Student: The target is a 4-fold beta flower domain-containing protein from Hyphomicrobiales.

Target sequence: MEPLYDRQGRVRAWLQEEHGRIISLQGCHLASIEGHSVYDRFGQHIGWWKNGHMRNSRGAVVVWAADAFGLGVIRPPLLPPPAEPTAPHVAATWQTRSTPPAHPARSASWAVEFPF

Starting nanobody: QVQLQESGGGLVQAGGSLRLSCAASGRTSDLNLMGWFRQAPGTEREFVAAIYVKSGSTYYADSVKGRFTISIDKAKNTVYLQMNSLKPEDTAVYYCAAISDDSGGKSRLYWGQGTQVTVSS

Structure prediction before any mutation:
Amino acid sequence: MEPLYDRQGRVRAWLQEEHGRIISLQGCHLASIEGHSVYDRFGQHIGWWKNGHMRNSRGAVVVWAADAFGLGVIRPPLLPPPAEPTAPHVAATWQTRSTPPAHPARSASWAVEFPF
Amino acid sequence: QVQLQESGGGLVQAGGSLRLSCAASGRTSDLNLMGWFRQAPGTEREFVAAIYVKSGSTYYADSVKGRFTISIDKAKNTVYLQMNSLKPEDTAVYYCAAISDDSGGKSRLYWGQGTQVTVSS
């Protein structure tokens, strides 16, 4: 899986790219990426995925992959990732999806809150 | 094993308020996400509100934003839904939902039995 970093350069989550899943450090399914939309486990739209990073409803960067671009924020030094979880499982999720809101303008800021 | 018990439903006039409670019992240390869904007759169950237990981050369906507030009392493992400015279209059975994630990476979804909310015009 590909590590996803926070504003401090620490791995906050894993991207299971082949399934479009954001996975916790413990191997739990946190969110799904469908096209450019990110949905939580209740099927609610919580952000957008593009250019290797996630932004929230205020356009702020939530998490980013090492190859991300267009962040508009200063990249911290990357800390070493922890061990990948050995057996990530499919989490129970609500099957319907909320309608995505209008895509916000990108912000040159880090998210204040994590939606996970 | 987690059990969810809703309470606080009832009949209220349009413009009124109700507060729903959902008490979680059993193995609650692994609860990650709690929330509310609702279902009117002849419709699918729809999302209302959710709260992440650890961060306190909240999410709302657009139809309830600004009127409903979800909150949690972590000591009691109880989630509340404060419903203000109620409309007849809020009439539904309200279900508590919870997702647990154990240290082994297993997730389970739990549902309460539901509580009826009826908003008269």

Tutor: All the structures and changes in binding here are computed, not measured.

Student: Numbering sequentially along each chain, the first step changes the nanobody's Gly105 to Ser and Ser107 to Asn. What happens?

Tutor: Predicted affinity falls, so the starting design remains the baseline. In CDR3, Gly105 grazes the target around Cys28 and His89, while Ser107 hydrogen-bonds to the target's Arg41 and rests against Ala91. The variant has no reliable placement. Larger side chains may crowd this loop, but neither replacement can be singled out.

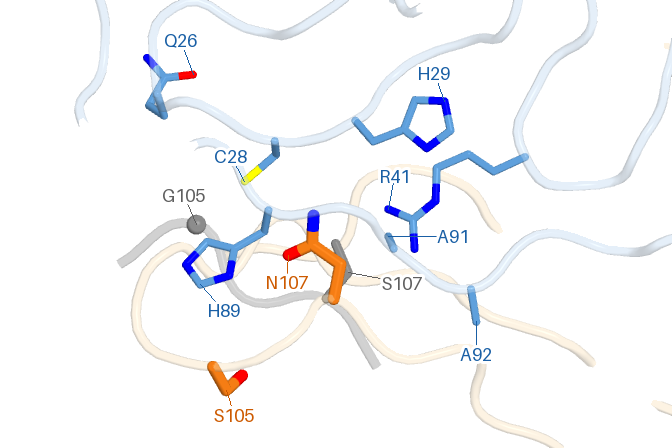
Gly105 to Ser and Ser107 to Asn near the target's Cys28, Arg41 and His89, with old side chains gray, new ones orange and target residues blue. In every panel, a dashed line is a polar contact in that particular model; only those that persist from model to model count as bonds in the text.

Student: What about Leu33 to Glu, in CDR1?

Tutor: It is predicted to impair binding and is dropped. Leu33 lies against the target's Phe42, as do the nanobody's Phe37, Phe47, Ala50, Ala97 and Ile99. With Glu, the complex cannot be modelled with confidence. Burying a carboxylate in this hydrophobic cluster is probably costly.

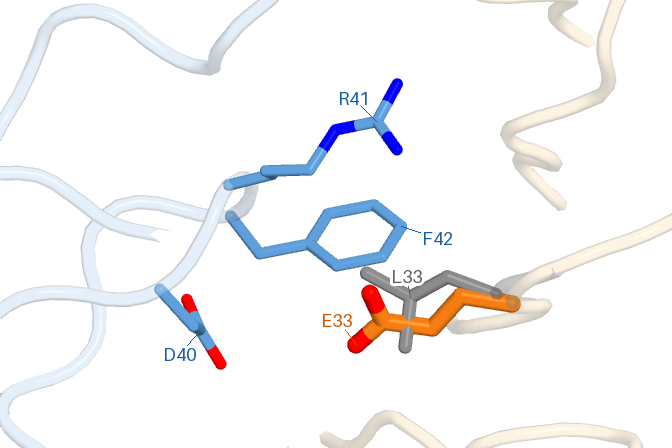
Leu33 to Glu, overlaid on the baseline's pose, by the target's Asp40, Arg41 and Phe42.

Student: And Tyr59 to Arg, Ser103 to Glu and Gly104 to Asp together?

Tutor: Predicted binding is improved, and all three enter the baseline. In CDR2, Tyr59 touches the target's Ile46 and Pro115 and hydrogen-bonds to the Pro115 backbone. Arg still reaches Ile46, forms a salt bridge with Asp40 and bonds to the His45 backbone. The nanobody's Ser55 and Ser57 also gain hydrogen bonds to the target's Phe116 backbone. In CDR3, Glu103 has no lasting contact and Asp104 only brushes the target's His89. The salt bridge is a plausible cause, though this step doesn't isolate it.

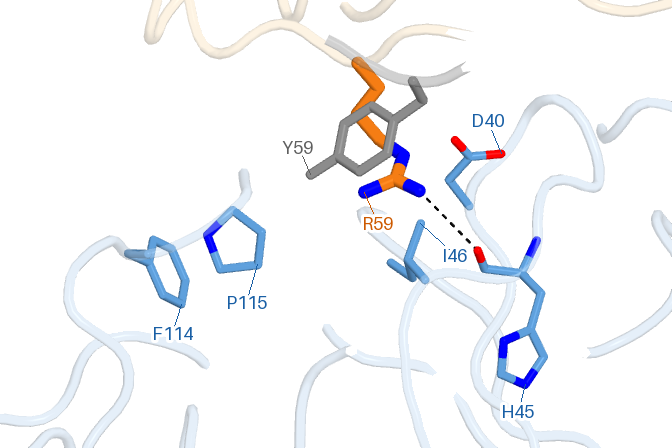
Tyr59 to Arg among the target's Asp40, His45, Ile46 and Pro115.

Student: How do Gly35 to Met and Ile99 to Thr fare?

Tutor: Predicted affinity falls sharply, and neither is kept. Gly35 in CDR1 just reaches the target's Phe42, and Ile99 in CDR3 presses against Arg41 and Phe42. No dependable complex emerges for the variant. Met might fill space the ring needs, and Thr offers less nonpolar surface, so either could be responsible.

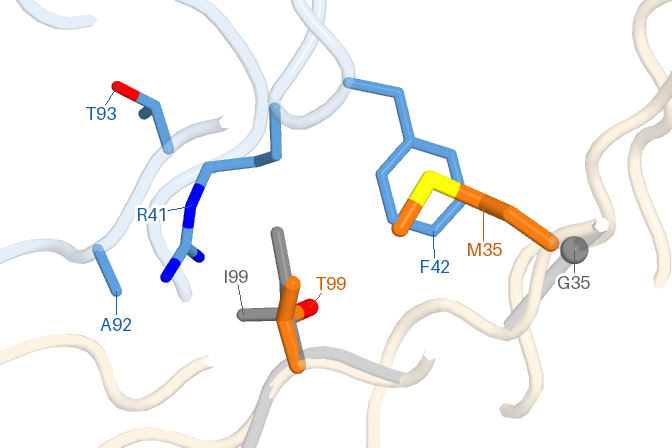
Gly35 to Met and Ile99 to Thr, overlaid on the baseline's pose, near the target's Arg41 and Phe42.

Student: Next come Asn32 to Ser, Met34 to Val and Arg59 to Tyr.

Tutor: These are predicted to diminish binding greatly, so the baseline stands. In CDR1, Ser32 trades Asn's contact with the target's Cys28 for a hydrogen bond to Arg41, and residue 34 only skims Phe42 either way. Tyr59 regains its Pro115 contacts but lacks the Asp40 salt bridge, and the nanobody's Ser57 loses hold of the target's Phe116. Those losses may contribute. Residue 34 usually points into the nanobody's core, so Val might also disturb the loop.

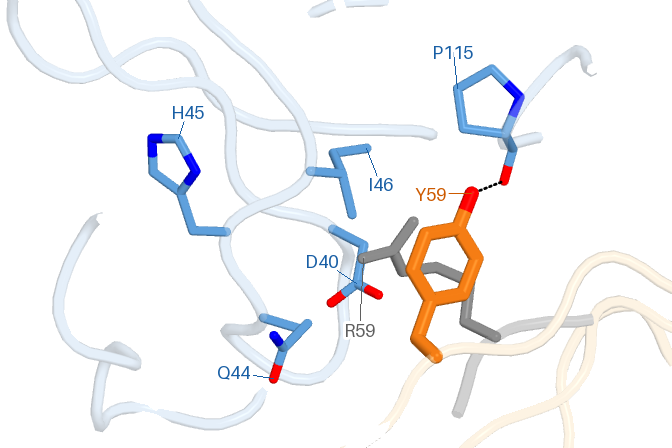
Arg59 to Tyr near the target's Asp40, Ile46 and Pro115.

Student: What does Lys106 to Asn do?

Tutor: It is predicted to be helpful and is carried forward. Neither side chain at this CDR3 position contacts the target consistently. Elsewhere, the nanobody's Arg59 gains a hydrogen bond to the target's Pro115 backbone, while its Tyr52 loses one to the Leu30 backbone. The contacts don't clearly explain the gain.

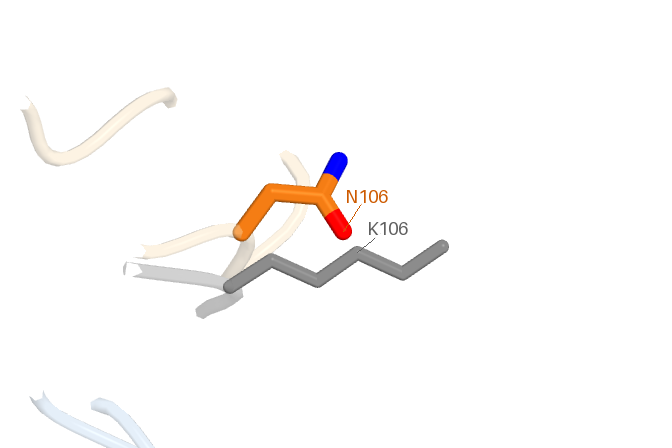
Lys106 to Asn, with no target residue close enough to be drawn.

Student: And Tyr52 to Trp with Ser107 to Tyr?

Tutor: Predicted binding is greatly reduced, and both are discarded. Tyr52 in CDR2 leans on the target's Phe116. Ser107 sits against Ala91 and Ala92, hydrogen-bonding to Arg41 and the Ala92 backbone. The variant's position on the target is uncertain. Both replacements add bulk where the chains already meet, so crowding at either site is plausible.

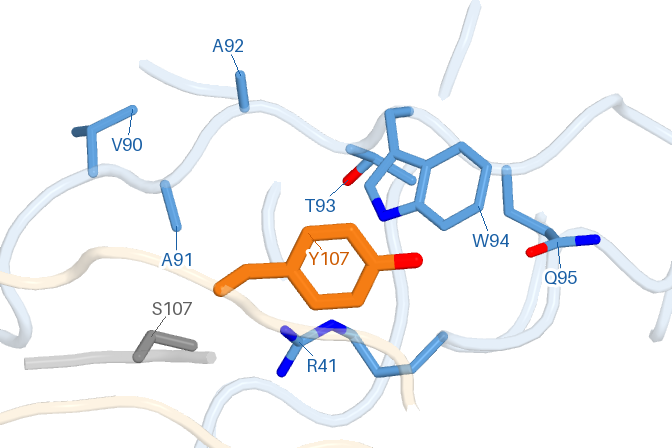
Ser107 to Tyr beside the target's Arg41, Ala91 and Ala92.

Student: What about Lys54 to Ser with Ser107 to Gly?

Tutor: Predicted affinity rises, making this the new baseline. Lys54 in CDR2 only brushes the target's Cys28, and Ser has no regular partner. Gly107 gives up serine's contacts but forms a backbone-to-backbone hydrogen bond with the target's Val90. Having no side chain may let the loop settle closer, which would fit the results with Asn and Tyr. Still, position 107 never changes alone, and removing the lysine could matter too.

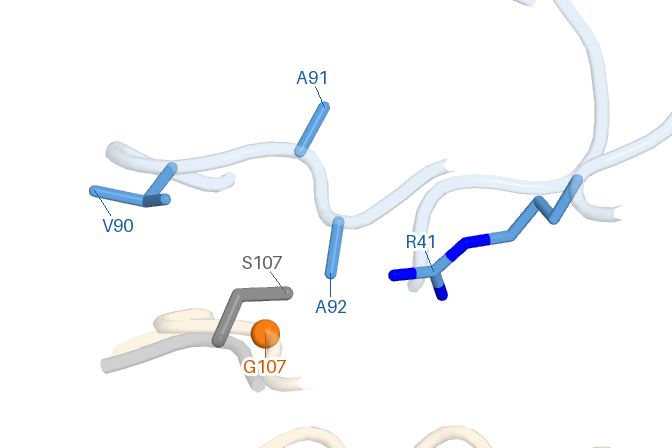
Ser107 to Gly near the target's Arg41, Val90 and Ala92.

Student: Now Tyr52 to Met, Ser57 to Val and Asp101 to Val?

Tutor: The set is predicted to be very harmful and is dropped. Tyr52 touches the target's Phe116, and Ser57 hydrogen-bonds to that residue's backbone. Asp101, in CDR3, lies against the target's Cys28 and forms a salt bridge with Arg41. The replacements remove an aromatic ring and polar groups at once, and no trustworthy arrangement is found, so the blame can't be divided.

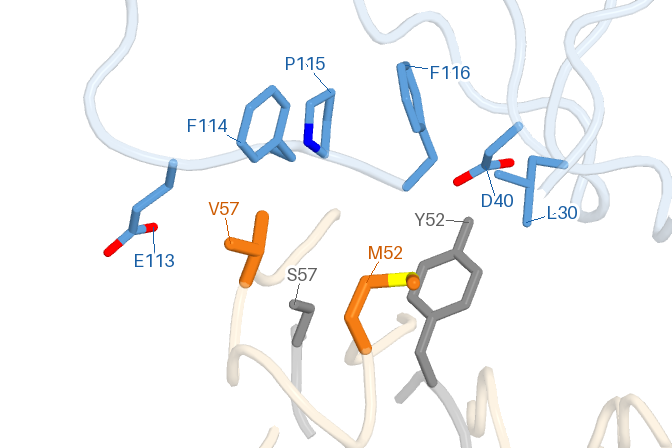
Tyr52 to Met and Ser57 to Val near the target's Leu30, Pro115 and Phe116.

Student: How about Asp101 to Glu alone?

Tutor: Predicted affinity falls steeply, so Asp stays. Glu keeps both the contact with the target's Cys28 and the Arg41 salt bridge, so the contacts don't account for the drop. Perhaps fitting a longer side chain into the same ion pair strains the loop.

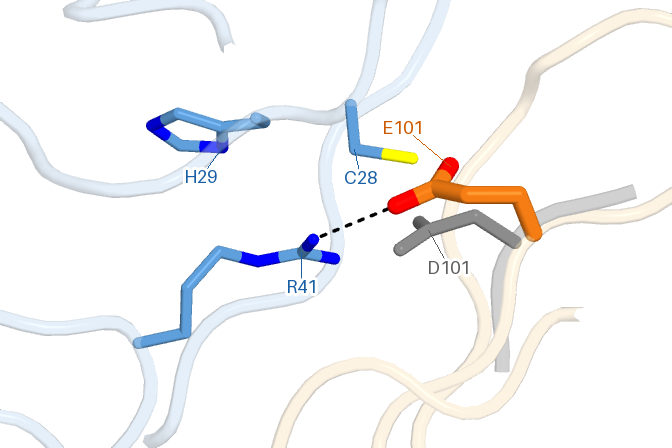
Asp101 to Glu by the target's Cys28, His29 and Arg41.

Student: And Arg59 to Tyr by itself?

Tutor: That is predicted to impair binding, and Arg is retained. Both side chains touch the target's Ile46 and hydrogen-bond to the Pro115 backbone, but only Arg pairs with Asp40. The nanobody's Leu109 also loses contact with the target's Trp94. This step isolates the benefit of Arg over Tyr, and the salt bridge is a likely part of it.

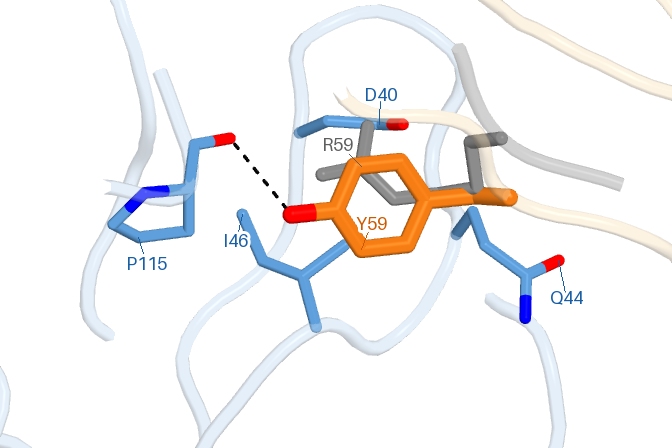
Arg59 to Tyr beside the target's Asp40, Gln44, Ile46 and Pro115.

Student: What happens with Arg108 to Gln?

Tutor: Predicted binding is reduced, so it isn't adopted. Either side chain at this CDR3 position only grazes the target's Ala92, which leaves the loss unexplained. Arg might contribute through its charge or by supporting the loop.

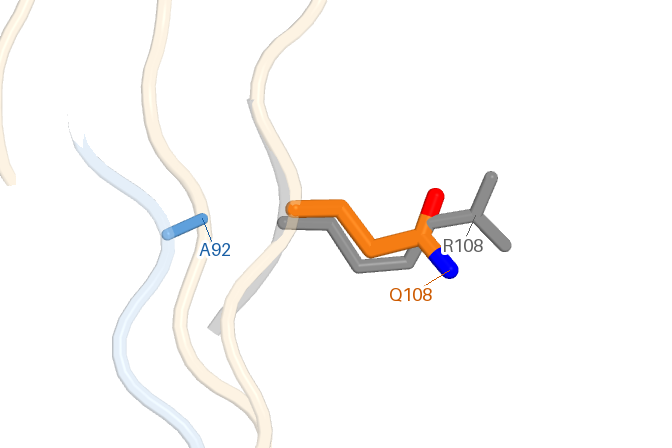
Arg108 to Gln near the target's Ala92.

Student: And Asp101 to Leu?

Tutor: Predicted binding is essentially unchanged, and the baseline keeps Asp. Leu gives up the salt bridge with the target's Arg41 and rests against Gln26 and Cys28. The nanobody's Arg59 loses its Asp40 bridge and Gly107 its Val90 bond, while Asn32 gains contact with the target's Cys28, and Tyr52 and Ser57 with Pro115. New packing seems to offset the lost polar contacts. Since Leu is tolerated and Glu isn't, fit may matter more here than charge.

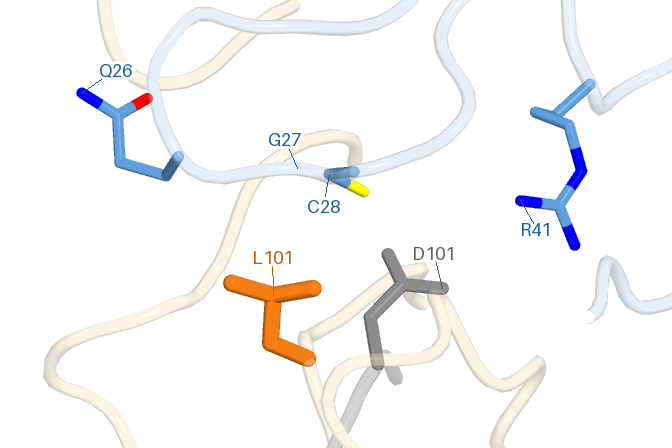
Asp101 to Leu near the target's Gln26, Cys28 and Arg41.

Student: What about Leu33 to Ile?

Tutor: It is predicted to diminish binding, so Leu stays. Ile still meets the target's Phe42 and also touches Arg41, so lost contacts aren't the explanation. With both Glu and Ile disfavored, the site seems to want leucine's shape as well as its hydrophobicity.

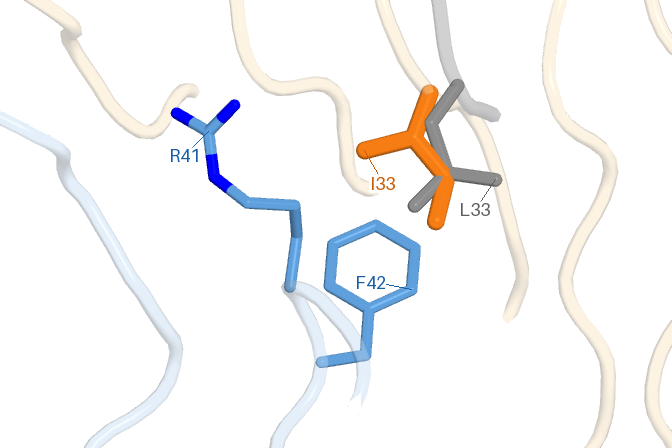
Leu33 to Ile against the target's Arg41 and Phe42.

Student: And Arg108 to His?

Tutor: Predicted affinity falls, and Arg is kept. His likewise only skims the target's Ala92, and the nanobody's Arg59 lies less snugly against the target's Asp40. Both Gln and His are shorter than Arg and largely uncharged, so length or charge may matter, though the local contacts can't say which.

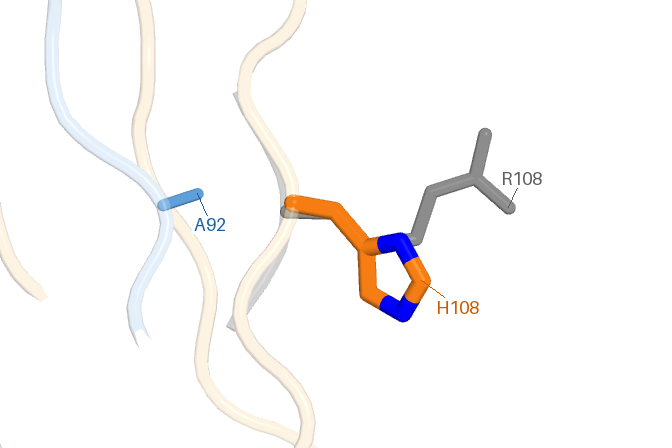
Arg108 to His near the target's Ala92.

Student: Next are Gly35 to Leu, Asp104 to Glu and Asn106 to Gly.

Tutor: Together they are predicted to impair binding severely, and none is kept. In the baseline, all three touch the target lightly: Gly35 at Phe42, Asp104 at His89, and Asn106 at His89 and Val90. The variant can't be placed reliably. Bulk at position 35 is again a suspect, but the CDR3 replacements could contribute.

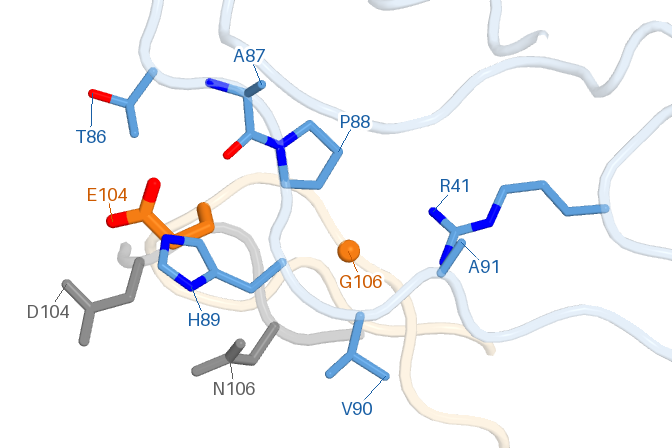
Asp104 to Glu and Asn106 to Gly, overlaid on the baseline's pose, near the target's His89 and Val90.

Student: What does Ser57 to Phe do?

Tutor: It is predicted to boost binding and joins the baseline. Serine's hydrogen bond to the target's Phe116 backbone goes, and the new ring lies across Glu113, Pro115 and Phe116. Proline and phenylalanine are good partners for an aromatic ring, so the broader packing probably outweighs the lost bond.

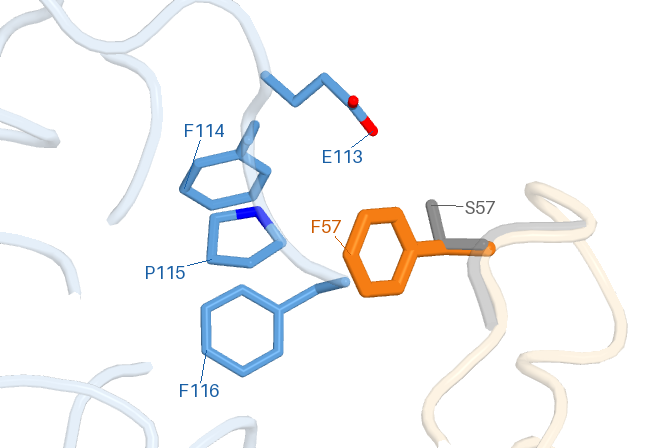
Ser57 to Phe beside the target's Glu113, Pro115 and Phe116.

Student: And Gly35 to Asp?

Tutor: Predicted binding is sharply reduced, so Gly stays. Its light touch on the target's Phe42 gives way to a complex too uncertain to interpret. Asp is the only replacement tried alone here, and burying its charge may be costly. But the variants carrying Met and Leu also fare very poorly, which suggests that glycine's role is to leave room for the ring.

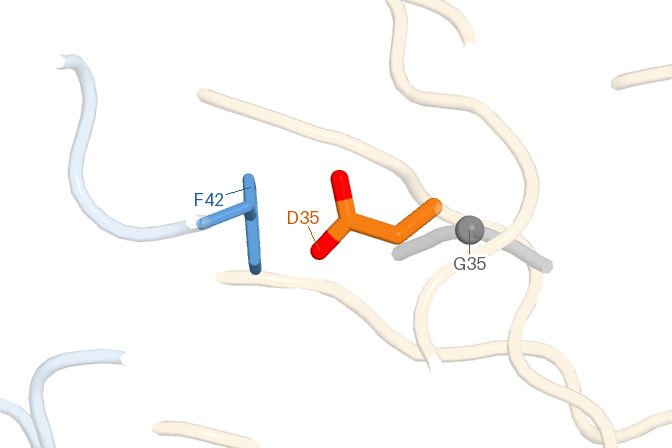
Gly35 to Asp next to the target's Phe42.

Student: How about Phe57 to Tyr?

Tutor: It is predicted to be harmless, with no clear gain, so Phe remains. Tyr covers the same Glu113, Pro115 and Phe116 of the target and adds a hydrogen bond to Glu113. Water may compete for that bond, leaving the ring to do most of the work.

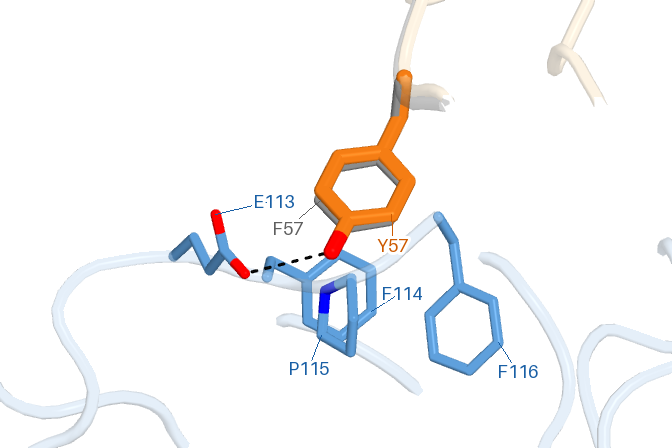
Phe57 to Tyr by the target's Glu113, Pro115 and Phe116.

Student: Which design is best overall?

Tutor: The current baseline, which carries Lys54 to Ser, Ser57 to Phe, Tyr59 to Arg, Ser103 to Glu, Gly104 to Asp, Lys106 to Asn and Ser107 to Gly. Its predicted binding is far better than the starting design's, and its interface is modelled with confidence.

Final nanobody: QVQLQESGGGLVQAGGSLRLSCAASGRTSDLNLMGWFRQAPGTEREFVAAIYVSSGFTRYADSVKGRFTISIDKAKNTVYLQMNSLKPEDTAVYYCAAISDDEDGNGRLYWGQGTQVTVSS

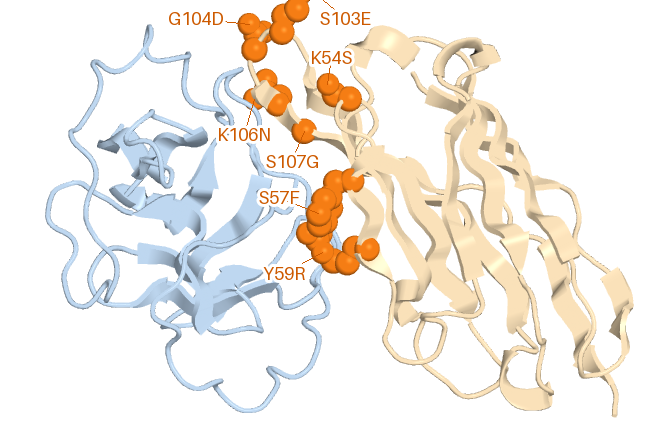
The whole final complex, with the target pale blue, the nanobody pale orange and side chains that differ from the start as orange spheres.

Student: So what does this target want from a binder?

Tutor: The predictions favor a hydrophobic pocket for the target's Phe42, lined by the nanobody's Leu33, Phe37, Phe47, Ala50, Ala97 and Ile99, with Gly35 leaving space. The target's Trp94 meets the nanobody's Phe37, Arg45, Leu109 and Trp111, though no step varies those.

At the target's Pro115 and Phe116, they favor Phe or Tyr at nanobody position 57, alongside Tyr52, and Arg59 to reach the target's Asp40. In CDR3, they favor Asp or Leu at 101, Asn over Lys at 106, Arg at 108 and, less certainly, Gly at 107 against the target's Val90.

They argue against charge or altered branching at position 33, Glu at 101, Asp or probably any larger residue at 35 and, tentatively, bulk at 107. Even a conservative replacement that keeps its contacts can lower predicted affinity.